Interviewer: The target is the C-terminal specificity domain-containing protein of the bacterial Type ISP restriction-modification enzyme LLaBIII: MPYPTHTKTFIELVKLGGELRRIHLLESPSVEQYITQYPEDGSNIVEKPIYKHGNVYINDTQYFANVPEVAWTFYIGGYQPAQKWLKDRKDRALDFEDILHYQKIIVALTETNRIMQEIDTVLVEI

The starting binder is a nanobody: QVQLVETGGGLVQPGGSLRLSCTASGFSFSDAPMNWVRQAPGKGLEWLSGINGGGDYTYYVDSVKGRFTISRDNAKNTLYLQMNSLQPDDTAVYFCARGPYLVINGRVRSAYWGQGTQVTVSS

Predicted structure:
Amino acid sequence: MPYPTHTKTFIELVKLGGELRRIHLLESPSVEQYITQYPEDGSNIVEKPIYKHGNVYINDTQYFANVPEVAWTFYIGGYQPAQKWLKDRKDRALDFEDILHYQKIIVALTETNRIMQEIDTVLVEI
Amino acid sequence: QVQLVETGGGLVQPGGSLRLSCTASGFSFSDAPMNWVRQAPGKGLEWLSGINGGGDYTYYVDSVKGRFTISRDNAKNTLYLQMNSLQPDDTAVYFCARGPYLVINGRVRSAYWGQGTQVTVSS
């Protein structure tokens, strides 16, 4: 089975690599399939971001719900985008566009993790 | 045209159970995150539970954890809420909503809503 598997494997890797590029440019439609919520009203001011049981608290009362831990902890280069994006906005009030943008970041990181796992599966089958 | 139709509400005694359904049309259901939200008489909206498009990420507000279970059947374009151990303060209109549930500066933003189904818990 190695000959048909190698051809299919190459085609699959090209497809997955293209999807990763589109996600990182926020060009994929999938980044707008939001998986998080922002259910509590409040000041929207970012203090010290804390992850607790799937929630990313931006202050004592407000949080993004349903944040996968794989997205929260995910590294790109030397930093974790889900954490750094909030830390860079300390003492600022998030507006509507900020909140939607963060939700897109979480989808992008979640989808990146999934695609990288698929790539690893394909490479093991070589 | 996006449509969300909730069913399964009714009158139930304390400690009882109900299963709510929400039938969706007019969009790609399997690609959309879905939520359950309720509004008690004279109160504001309360987000209860959410589920992603694939159904593999679910979560709940603390007050309903262990009593309520969200699920979806993408083949039937239907969202569910199983509600157990119902109490009088669960009395509300229950809505399904497509997309993220966001509360920003006193407004609920970016959700498509159904008409709701009444749940009444009374002895």
């Amino acid at each position: 089975m190695p000959y048909p598997t190698h051809t299919k494997t190459f085609i699959e890797l090209v497809k997955l690599g293209g999807e990763l590029r589109r996600i990182h440019l926020l060009e994929s439609p999938s980044v707008e399939q939001y998986i998080t919520q922002y259910p509590e009203d409040g000041s929207n001011i970012v203090e010290k971001p804390i992850y607790k049981h799937g929630n990313v608290y931006i202050n004592d009362t407000q949080y993004f719900a349903n944040v996968p831990e794989v997205a929260w902890t995910f590294y790109i280069g030397g930093y974790q985008p889900a954490q750094k994006w909030l830390k860079d906005r300390k003492d600022r009030a998030l507006d509507f566009e900020d909140i939607l943008h963060y939700q897109k970041i979480i989808v992008a990181l979640t989808e990146t993790n999934r695609i990288m796992q698929e790539i690893d599966t394909v490479l093991v089958e070589i | 045209q996006v449509q969300l139709v909730e069913t399964g509400g009714g009158l139930v005694q304390p400690g009882g159970s109900l299963r709510l359904s929400c039938t969706a049309s007019g969009f790609s259901f399997s690609d959309a995150p879905m939520n359950w939200v309720r509004q008690a008489p004279g109160k504001g909206l309360e987000w209860l539970s959410g589920i992603n498009g694939g159904g593999d990420y679910t979560y709940y507000v603390d007050s309903v954890k262990g009593r309520f279970t969200i699920s979806r059947d993408n083949a039937k374009n239907t969202l569910y809420l199983q509600m157990n151990s119902l109490q009088p303060d669960d009395t509300a209109v229950y809505f399904c909503a497509r997309g993220p549930y966001l509360v920003i500066n006193g407004r609920v933003r970016s959700a498509y809503w159904g008409q709701g189904t009444q749940v009444t818990v009374s002895s």

Where do they meet?

Designer: Mainly along the target's Q33 to N44 loop. The binder's CDR3 pairs backbone to backbone with target Y38 and reaches a helix bearing target F96 and I99. Numbering is sequential along each chain, not by an antibody scheme. All structures and binding effects here are computed rather than measured.

Interviewer: The opening round is I104F in CDR3, where isoleucine rests against target Y38, F96 and I99. Is that better, worse or the same?

Designer: Better, by prediction, so it becomes the incumbent, the design we build on. Phenylalanine keeps target F96 and I99 and trades Y38 for N44 and D95. A broad ring probably covers this patch more fully, though hydrogen bonds elsewhere also shift from target Q37 to Q33.

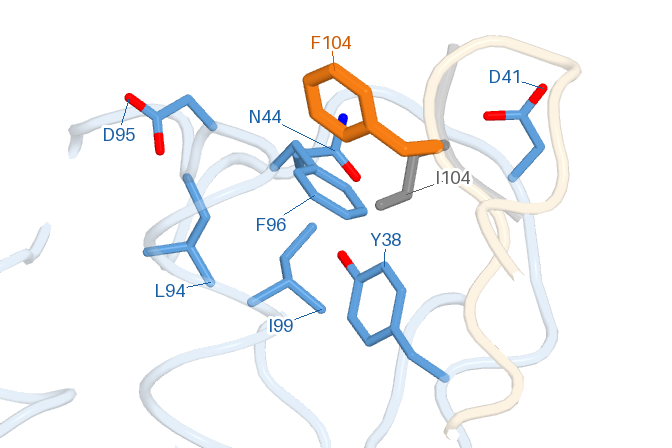
I104F, with the old side chain gray, the new one orange, and target residues including N44, D95, F96 and I99 blue. Dashes in these pictures mark polar contacts in a single prediction; the description keeps to bonds found in a majority of the models.

Interviewer: In CDR1, D31 hydrogen-bonds through its backbone to target Q33. Is D31I a gain-of-affinity swap?

Designer: No, predicted affinity falls, and D31 stays. Isoleucine leans on target Q33, but the backbone bonds to it from binder positions 31 and 53 disappear. Greasy contact seems a poor substitute beside this polar residue.

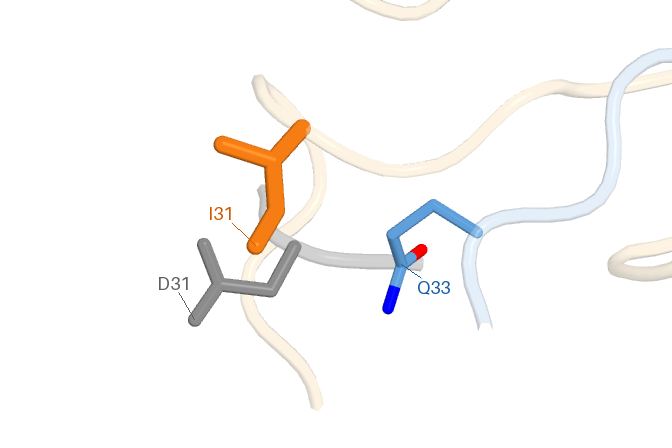
D31I beside target Q33.

Interviewer: In CDR3, Y101 and V103 both pair with target Y38's backbone and touch P39. The tyrosine also meets target Q37, the valine target D41. Characterise the outcome of Y101F with V103K.

Designer: Improved binding is predicted, and both are kept. The pairing survives, binder F101's backbone and N35 bond to target Q37, and lysine adds target E40, while the bonds to target Q33 go. Positive charge plausibly suits the target's acidic E40 and D41, but neither swap can be credited alone.

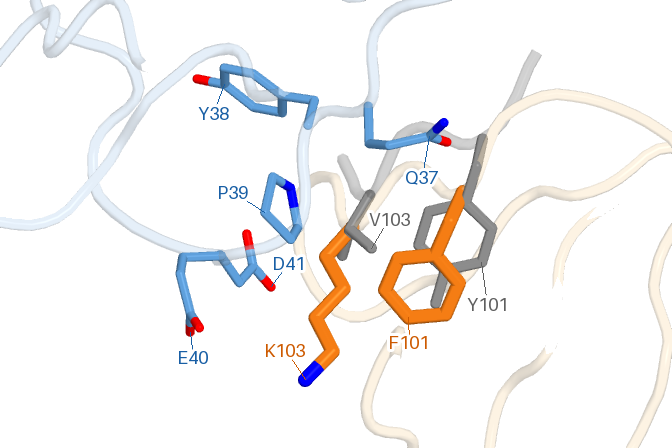
Y101F and V103K along target Q37 to D41.

Interviewer: CDR2's Y59 touches target N66, and CDR3's L102 nestles against target Y38, F96 and I99. What's the verdict on Y59W with L102D?

Designer: Unfavourable, with far weaker predicted binding, so the incumbent stands. The variant cannot be placed reliably on the target. Burying a charge among hydrophobic residues is a likely cost, though the bulky tryptophan could contribute.

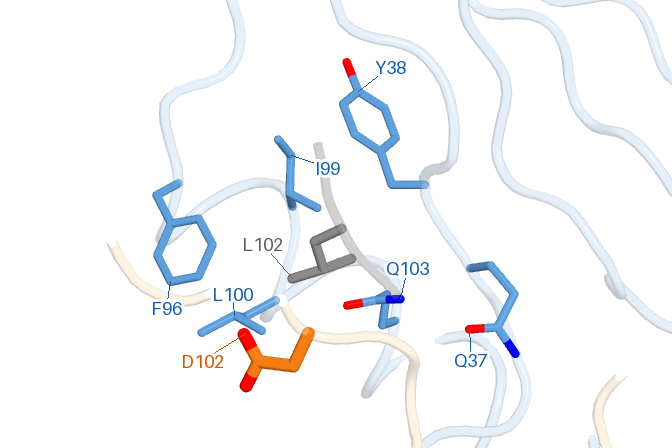
L102D laid onto the earlier design's pose, near target Y38, F96, I99 and L100.

Interviewer: CDR1's P33 now touches target Q33, while CDR2's T58 has no consistent partner. Do P33L and T58I bring about stronger binding?

Designer: Yes, stronger binding is expected, and both carry forward. Leucine lies against target Y34, I35 and Q37, while isoleucine only grazes target N66. Framework W47 gains target P39 and A65. Leucine's longer reach may explain the gain, but the swaps are not separated.

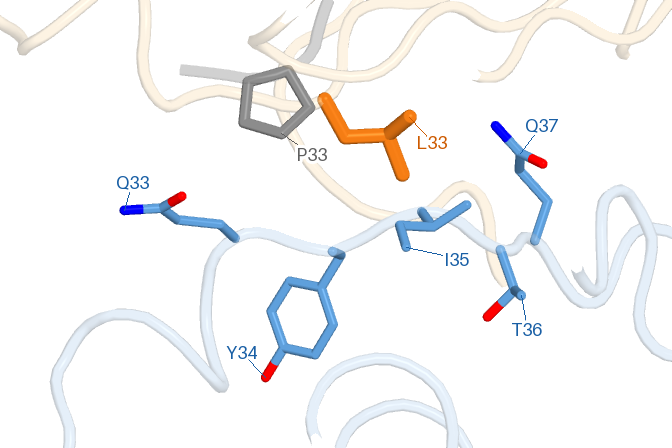
P33L beside target Q33 to Q37.

Interviewer: CDR3's R109 lies against target F96. Does R109Y strengthen the binder's hold?

Designer: No, modelled binding stays roughly where it is, and R109 remains. Tyrosine meets the same target residue, while binder L102 loses target I99. Apparently a ring and arginine's long chain serve similarly here.

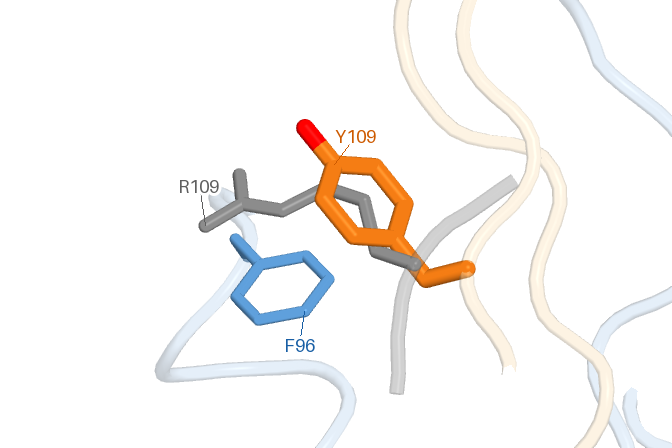
R109Y beside target F96.

Interviewer: CDR1's N35 hydrogen-bonds to target Q37. Is N35S better than the incumbent, worse or the same?

Designer: About the same in the prediction, so N35 stays. Serine's hydroxyl also bonds to target Q37, which suggests either small polar side chain can do the job.

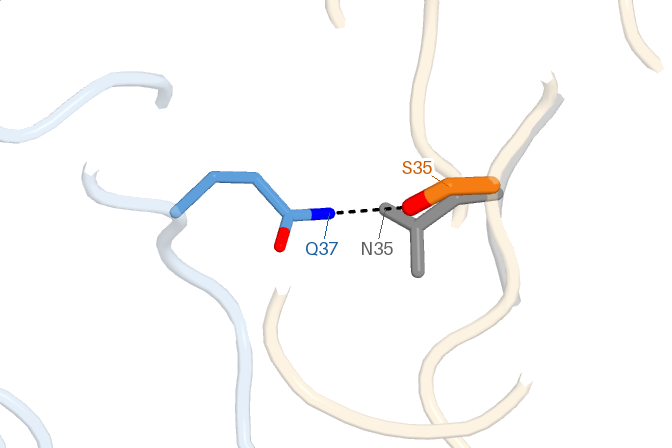
N35S beside target Q37.

Interviewer: CDR2's Y57 contacts target I35, P68 and T110, with a backbone bond to target N66. Does Y57K gain affinity?

Designer: No, computed affinity drops sharply, and Y57 stays. Lysine merely brushes target P68, and binder N52 and Y59 lose contacts too. A flexible, charged chain probably cannot replace a ring on this largely nonpolar surface.

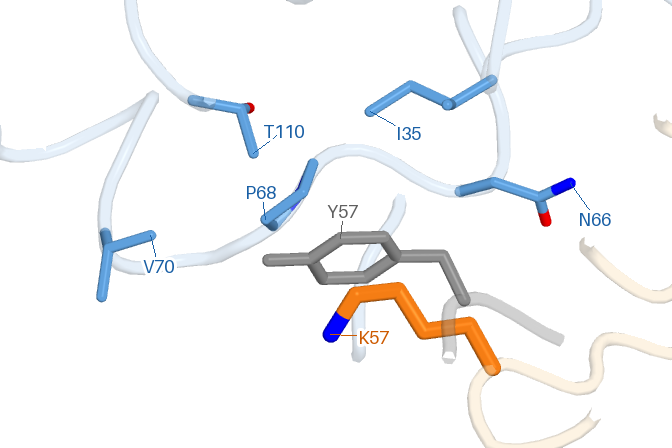
Y57K among target I35, N66, P68 and T110.

Interviewer: CDR3's P100 sits against target Y34. How would you characterise P100V?

Designer: Impaired binding is predicted, so proline stays. Valine still touches target Y34, and the contacts don't explain the loss. Proline's rigidity may help shape the loop.

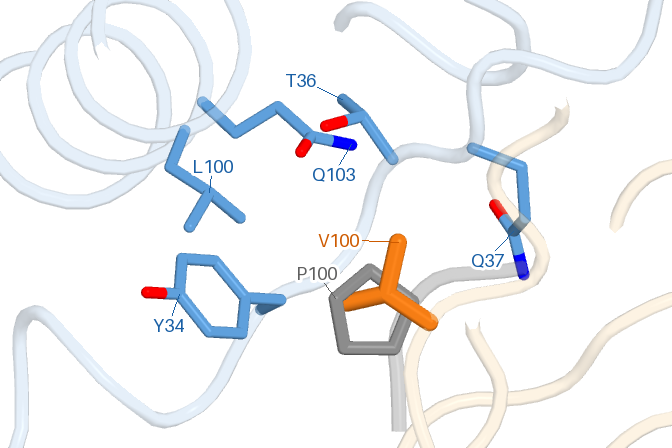
P100V near target Y34, Q37 and L100.

Interviewer: Binder N35 bonds to target Q37, and binder R109 touches target F96. What's the verdict on N35Y with R109K?

Designer: Unfavourable, with much weaker expected binding, and neither is kept. No trustworthy bound arrangement emerges. Tyrosine may be too large where asparagine and serine fit, but lysine's share is unknown.

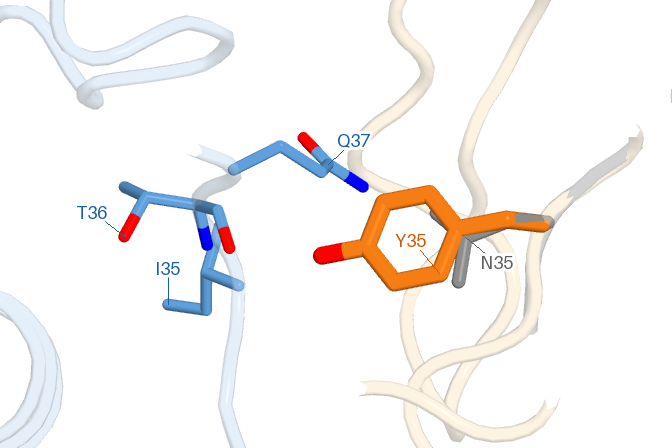
N35Y laid onto the earlier design's pose, beside target I35, T36 and Q37.

Interviewer: CDR3's N105 hydrogen-bonds to target N44 and, through its backbone, to target D41. Does N105S bring stronger binding?

Designer: No, predicted binding about matches the incumbent, which stands. Serine keeps the backbone bond and loses the one to target N44, so that bond appears to add little.

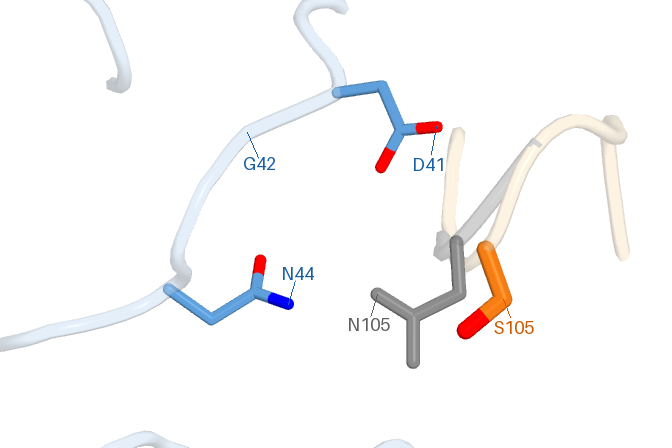
N105S near target D41, G42 and N44.

Interviewer: CDR2's N52 rests on target I35. Does N52T strengthen the hold?

Designer: No, modelled binding gets weaker, and N52 remains. Threonine still meets target I35, but among other shifts, binder Y57 loses its backbone bond to target N66. Branching near the backbone may nudge CDR2 out of position.

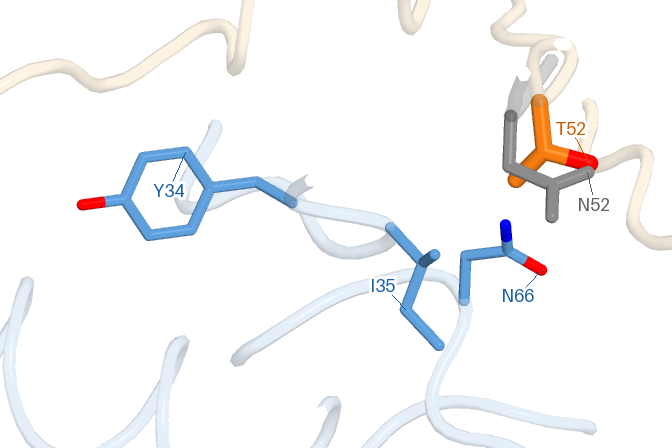
N52T near target Y34, I35 and N66.

Interviewer: Binder P100 touches target Y34, and binder F104 covers target N44, D95, F96 and I99. Is P100A with F104V better, worse or the same?

Designer: Far worse, by prediction, so both are dropped. Alanine keeps target Y34, but valine reaches only target Y38 and I99. That fits the earlier preferences for a ring at 104 and proline at 100, without showing which matters more.

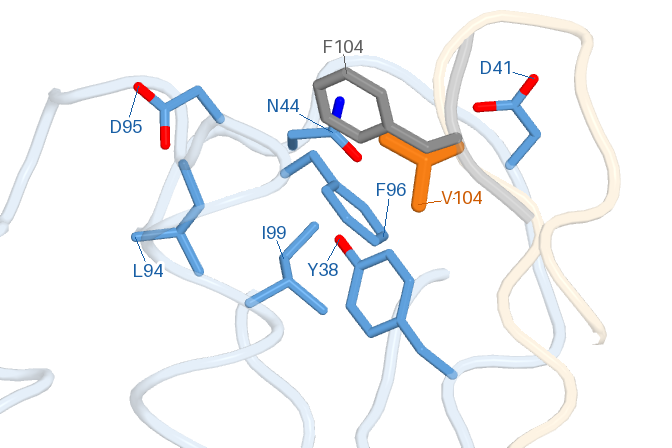
F104V among target Y38, N44, D95, F96 and I99.

Interviewer: Back to binder Y57, lying on target I35, P68 and T110 and bonded to N66. Is Y57N a gain-of-affinity swap?

Designer: No, it greatly reduces predicted affinity, and tyrosine stays. Asparagine hardly reaches target N66, and binder N52 loses target I35. Since a neutral replacement suffers as well as a charged one, the missing ring is the likely cause.

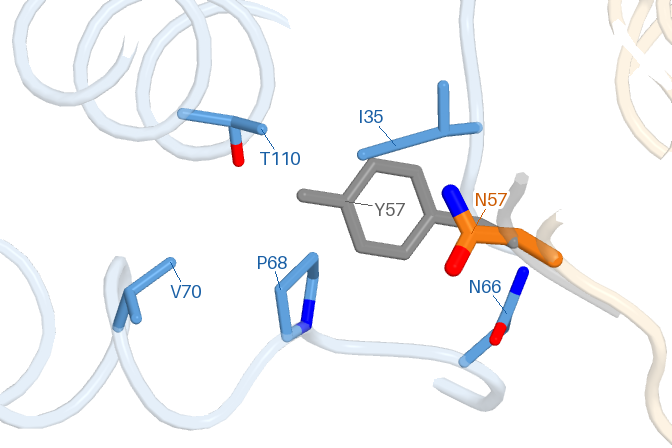
Y57N among target I35, N66, P68 and T110.

Interviewer: CDR3's L102 now contacts target Y38, F96, I99 and L100. Characterise the outcome of L102I.

Designer: Improved binding is computed, and the swap is kept. Isoleucine has the same partners, so contacts alone don't explain it. Its different branching may fit this hydrophobic patch more snugly.

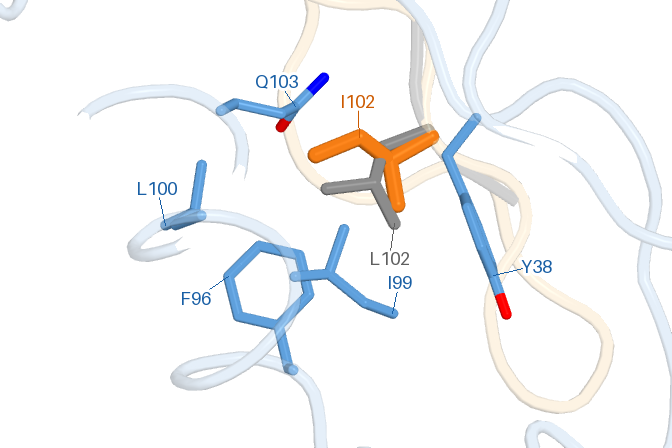
L102I among target Y38, F96, I99 and L100.

Interviewer: Which design comes out best overall?

Designer: The one carrying P33L, T58I, Y101F, L102I, V103K and I104F, predicted to bind far better than the start, with a confidently modelled interface: QVQLVETGGGLVQPGGSLRLSCTASGFSFSDALMNWVRQAPGKGLEWLSGINGGGDYIYYVDSVKGRFTISRDNAKNTLYLQMNSLQPDDTAVYFCARGPFIKFNGRVRSAYWGQGTQVTVSS

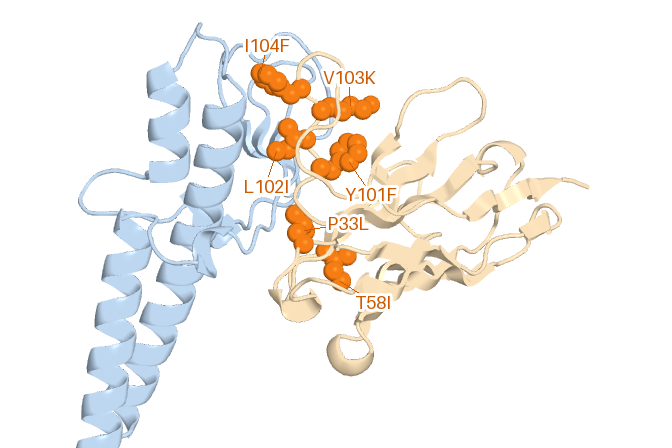
The whole final complex, with the target pale blue, the binder pale orange and side chains that differ from the start as orange spheres.

Interviewer: So what does this target want from a binder?

Designer: The predictions favour a CDR3 whose backbone bonds to target Y38 and D41, with isoleucine at 102 and an aromatic ring at 104 against target F96 and I99. They also favour tyrosine at binder 57, over target I35 and P68, and proline at binder 100. Binder F101 with K103, beside the target's acidic stretch, helps as a pair, as does L33 with I58. Binder 35 accepts a small polar residue, while 105 tolerates serine and 109 tyrosine.

They argue against removing the ring at binder 57, or putting isoleucine at 31, threonine at 52 or valine at 100. Charge at 102, bulk at 35 and a small residue at 104 also look risky, though that evidence comes from paired swaps.